Designing a minibinder against a DUF2262 protein

A tyrosine, offering both an aromatic face and a hydroxyl, stands out among the strands of this site on the DUF2262 domain-containing protein of Negativicoccus succinicivorans.

Target sequence: MNWSYVEPGFITEKVLAGRPVLLTVEPFTEAEADAAQAYADEIWNWLVANRSHIDDIAPAIVSLKNAHWLEVNEEPATVEEILPQLQNVAAVYAQKNEGILIYYDVGDMFAGNSVVIMLSPEFQFRGIQIM

Starting binder, 93 residues: MPDAKEIAGMSLEELSELLSRYARELRRNADPDNPEDVAFARKLLKFIDDVKERLEAAAESGDATRLERFHLVIKVLNVKGRLEKLLRKVEAR

That tyrosine, target Y103, meets the binder's fourth helix, while the second helix faces nearby loops. All structures and binding effects here are predicted by computation, not measured. Each variant is made from, and compared with, the best design so far, called the reference.

1. Problem: In binder helix 4, R66 touches target V6 and P8 and forms a salt bridge with E26, while K75 hydrogen-bonds to target N113. Is it true, as my colleague thinks, that R66→S + K75→L binds more poorly? Solution: No, it is predicted to bind more strongly and becomes the reference. S66 hydrogen-bonds to the target's E7 backbone, and L75 rests against N113. Neither change can be credited alone.

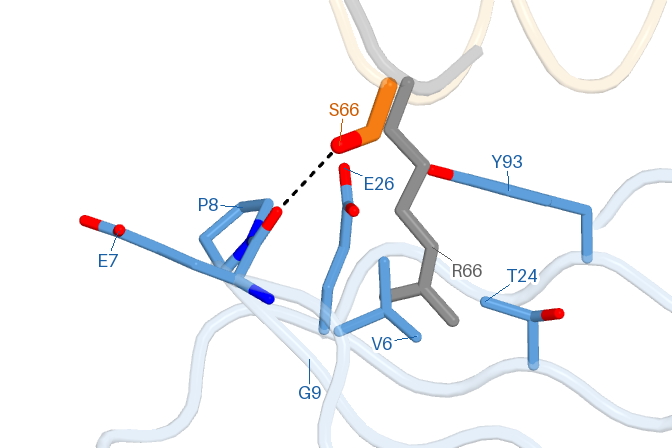
R66→S near target E7, P8 and E26, with the old side chain gray, the new one orange and target residues blue. In every panel, a dashed line is a polar contact in that particular model; the text counts only contacts that most of the models share.

2. Problem: Binder F70, in helix 4, lies against target A91, Y93 and Y103. Should I expect F70→Y to leave binding intact? Solution: No, expect it to become much worse. No reliable binding arrangement emerges. The added hydroxyl may be awkward to bury in this largely nonpolar patch.

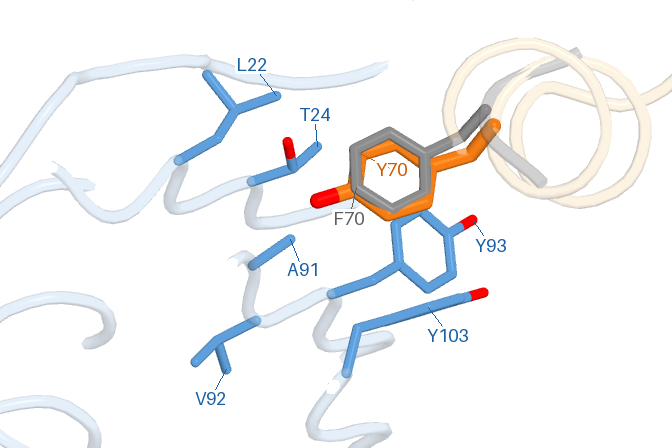
F70→Y beside target A91, Y93 and Y103.

3. Problem: Binder A8, in helix 1, has no stable target contact, whereas F70 meets both target tyrosines. How would binding shift with A8→V + F70→Y? Solution: It is predicted to weaken greatly. The binder cannot be placed with confidence, and the tyrosine alone could account for that.

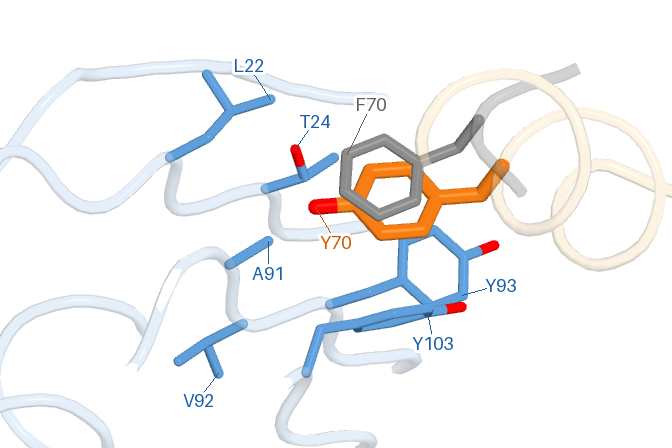
F70→Y with target L22, T24, Y93 and Y103.

4. Problem: Binder A23, in helix 2, grazes target A111, while K80 in helix 4 has no lasting target partner. For my report, what is the expected effect of A23→E + K80→R? Solution: Binding is expected to diminish sharply, and the complex is uncertain. Glutamate may not fit beside the target loop, though its effect is not isolated.

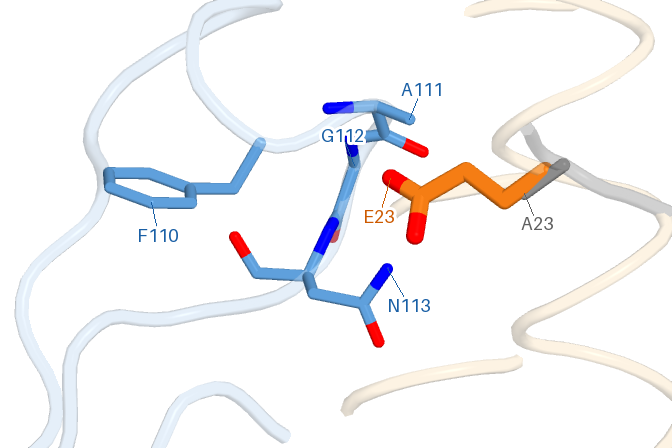
A23→E overlaid on the reference pose, near target A111, G112 and N113.

5. Problem: Binder R27, in helix 2, pairs with target E71, touches A111 and lies near the like-charged K65. Binder F70 occupies the tyrosine patch. Which binds more tightly, R27→K + F70→Y or the reference? Solution: The reference does, by prediction. K27 makes no sustained contact, and Y70 keeps both target tyrosines but loses A91, again suggesting that phenylalanine fits better.

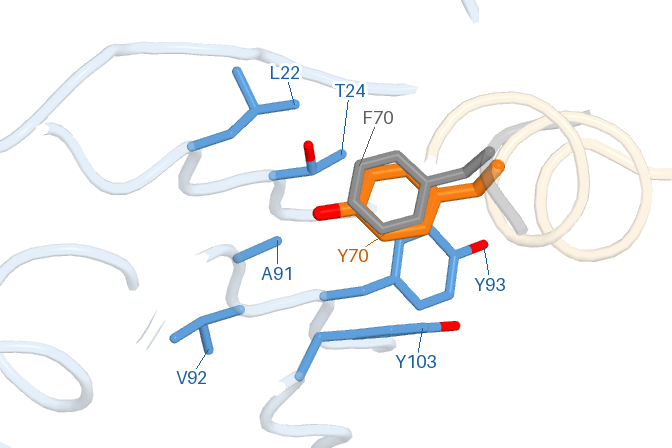
F70→Y among target A91, V92, Y93 and Y103.

6. Problem: Binder A23 brushes target A111, while R82 in helix 4 forms a salt bridge with target D108 and hydrogen-bonds to the A111 backbone. Does A23→D + R82→K bind more poorly, as my colleague suspects? Solution: Yes, predicted binding is far poorer, with no dependable pose. Aspartate may crowd the loop, or lysine may miss arginine's contacts.

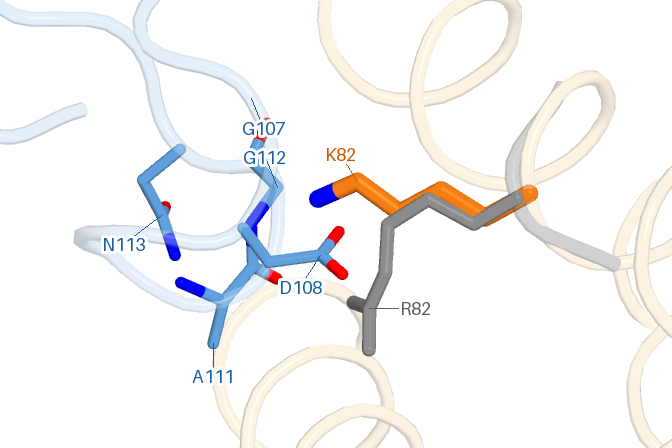
R82→K overlaid on the reference pose, near target D108 and A111.

7. Problem: Binder L67, in helix 4, leans on target Y93 and L101, and its backbone hydrogen-bonds to Y93. Should I expect L67→R to leave binding intact, or alter it? Solution: Expect it to alter greatly, for the worse. R67 keeps those contacts and polar bonds appear elsewhere, so the contacts do not explain the loss. Placing a charge on this nonpolar surface may be costly.

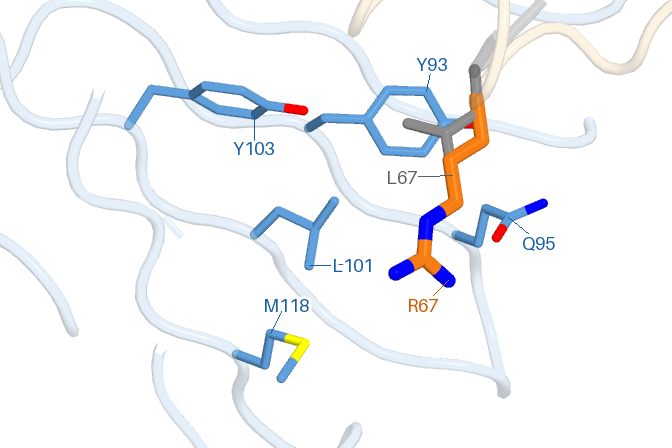
L67→R beside target Y93, Q95 and L101.

8. Problem: In binder helix 4, H71 touches target M131, and L75 touches target N113. How would binding shift with H71→R + L75→I? Solution: It would likely weaken severely, and modelling gives no trustworthy complex. Long, charged arginine or β-branched isoleucine could disturb the fit.

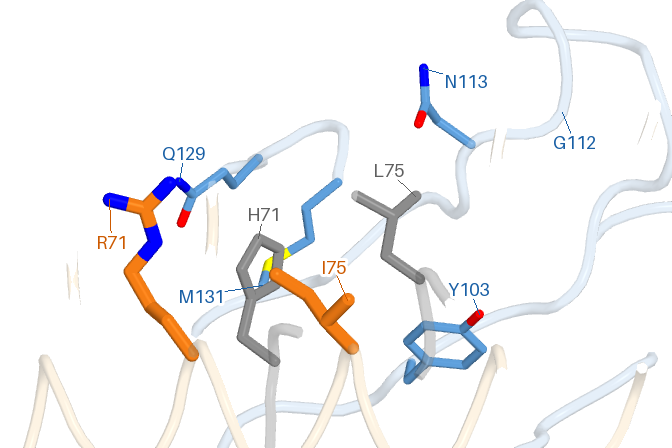
H71→R + L75→I near target Y103, N113 and M131.

9. Problem: In binder helix 2, R24 hydrogen-bonds to the target's H68 backbone and touches W69 and A111, while R28 meets target E71. Briefly, please, what is the expected effect of R24→I + R28→Y? Solution: Binding is expected to fall steeply. The binder has no clear placement, perhaps because it loses positive charge near acidic E71.

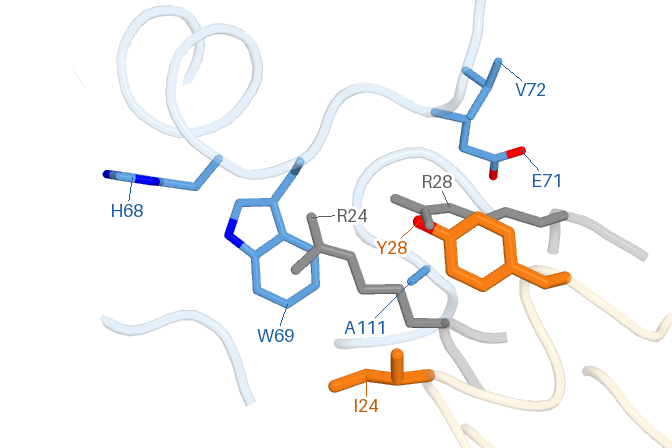
R24→I + R28→Y near target H68, W69 and E71.

10. Problem: Binder A23 and R24 both reach target A111, and R24 also meets target H68 and W69. Compare A23→I + R24→S with the reference: which binds more tightly? Solution: The reference, by a wide predicted margin. The variant's pose is unresolved, and either added bulk or the loss of arginine could be responsible.

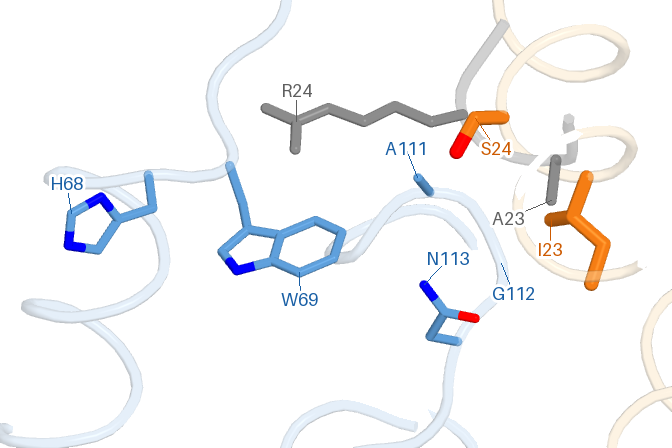
A23→I + R24→S near target H68, W69 and A111.

11. Problem: Binder S20, in helix 2, hydrogen-bonds to target N113. My colleague thinks S20→T binds more poorly; what is your opinion? Solution: Predicted binding is comparable, and the reference stays. T20 keeps the bond and touches target W69, while binder R24 trades target H68 for a salt bridge with E71. These differences may cancel.

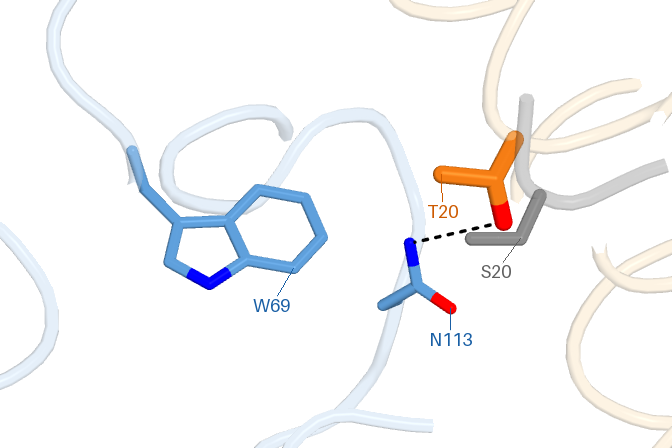
S20→T beside target W69 and N113.

12. Problem: Binder L67 lies against target Y93 and L101, and L75 against target N113. Should I expect L67→G + L75→H to preserve binding? Solution: No, expect a large loss. H75 hydrogen-bonds to N113, but G67 retains only the backbone bond to Y93. Glycine removes nonpolar contact and may loosen the helix, although histidine could also contribute.

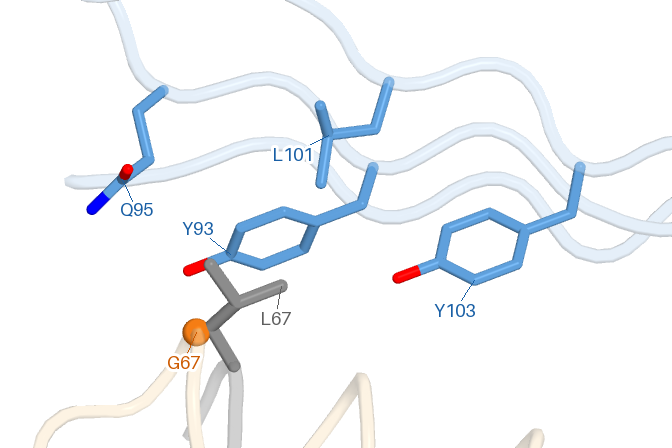
L67→G beside target Y93 and L101.

13. Problem: Binder A23 only just reaches target A111. How would binding shift with A23→I alone? Solution: It is predicted to weaken greatly, leaving no convincing pose. Together with the glutamate and aspartate variants, this suggests that the position has little room for a larger side chain, charged or not.

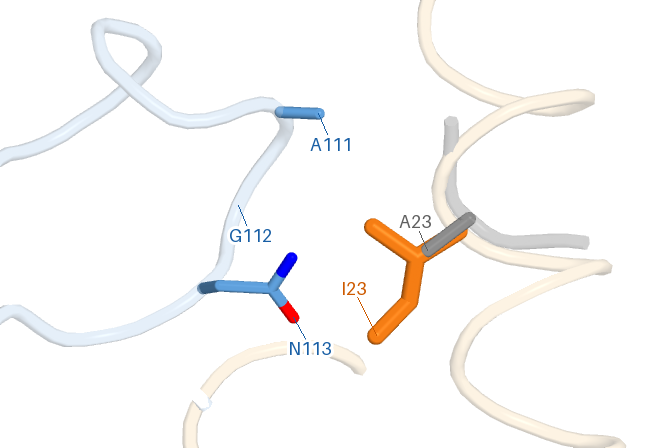
A23→I near target A111, G112 and N113.

14. Problem: Binder R82 pairs with target D108 and contacts A111. For my report, what is the expected effect of R82→L? Solution: It is expected to enhance binding greatly, and it joins S66 and L75 in the new reference. L82 settles against target G107 and D108, and the binder shifts. Its helix 1 residue K5 now reaches target N2 and T12, while binder S20 releases target N113 and binder R24 leaves target H68 and W69. The new seating may be worth more than the lost salt bridge.

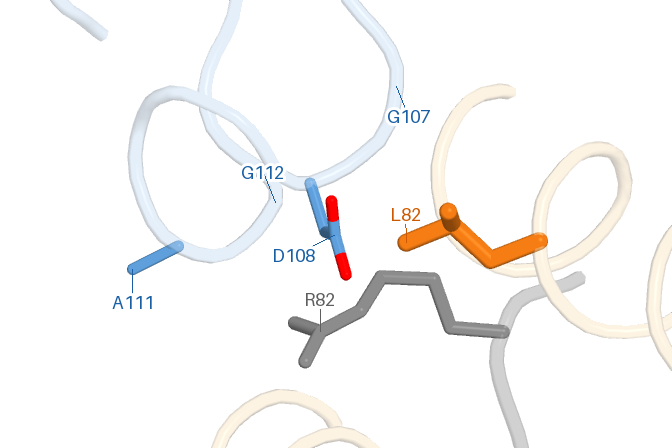
R82→L beside target G107, D108 and A111.

15. Problem: Binder A4, in helix 1, skims target E13 and L22. Binder H71 now hydrogen-bonds to target Y103 and touches M131. Which binds more tightly, A4→G + H71→R or the reference? Solution: The reference, by far, in the prediction. Neither variant carrying R71 yields a reliable complex, which casts suspicion on arginine without isolating it.

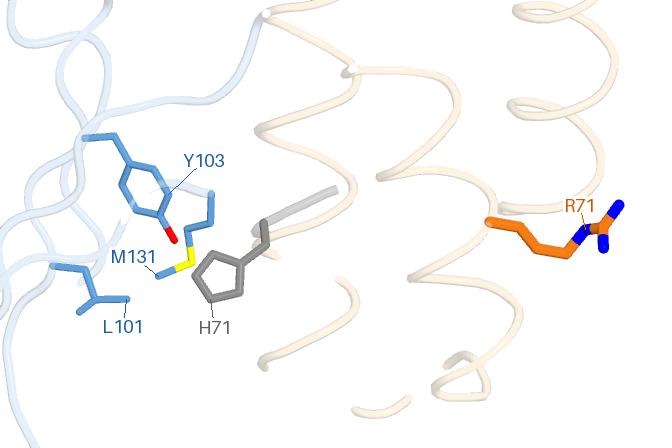
H71→R overlaid on the reference pose, near target Y103 and M131.

16. Problem: Binder A4 lightly meets target E13 and L22, and binder L67 rests on target Y93. Is my colleague right that A4→I + L67→I binds more poorly? Solution: Yes, computed binding is far weaker. I67 touches target Y93 and L101, but I4 finds no steady partner, the binder moves, and its K5 loses target N2 and T12. Either change might have unseated helix 1.

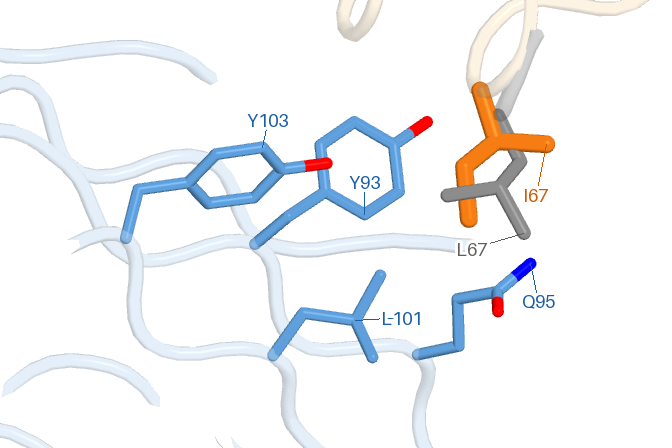
L67→I beside target Y93 and L101.

17. Problem: Binder N78, in helix 4, hydrogen-bonds to target S114 and the G112 backbone. Should I expect N78→R to leave binding intact? Solution: No, expect it to worsen greatly. R78 keeps both bonds and adds a salt bridge to target D105, but the pose shifts and binder K5 loses target N2 and T12. The longer side chain may force a less favorable seating.

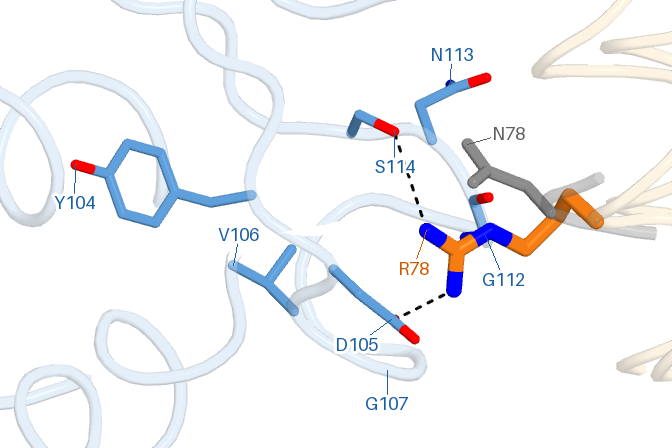
N78→R near target D105, G112 and S114.

The best design overall is variant 14, carrying R66→S + K75→L + R82→L. Its interface is modelled confidently, and it is predicted to bind far better than the start.

Final sequence: MPDAKEIAGMSLEELSELLSRYARELRRNADPDNPEDVAFARKLLKFIDDVKERLEAAAESGDATSLERFHLVILVLNVKGLLEKLLRKVEAR

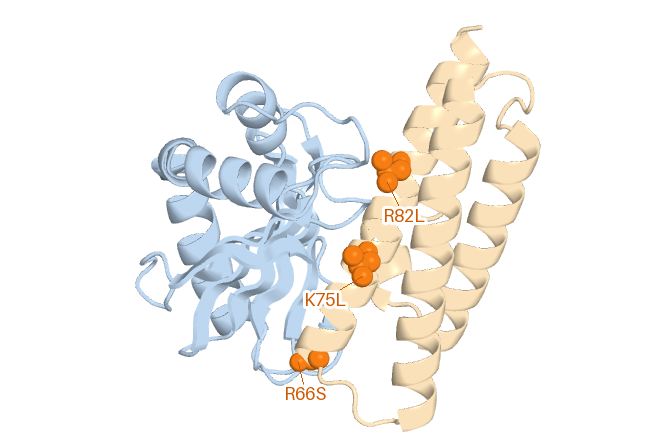
The final complex, with the target pale blue, the binder pale orange and side chains that differ from the start as orange spheres.

The predictions favor an interface carried by binder helix 4, with nonpolar L67, F70 and I74 covering the target patch of A91, Y93 and Y103. Modestly sized polar side chains supply hydrogen bonds: S66 to target E26 and Y93, H71 to target Y103, and N78 to target G112 and S114. Leucine is favored over arginine at binder position 82, in a pose that brings binder K5 to target N2 and binder F47 to target G112 and N113.

The predictions argue against enlarging binder A23, adding a hydroxyl to F70, or placing arginine at 67 or 78. Arginine at 71 and removal of the arginines at 24 and 28 are also suspect, though only from combined changes. Overall fit appears to matter more to this target than an extra salt bridge.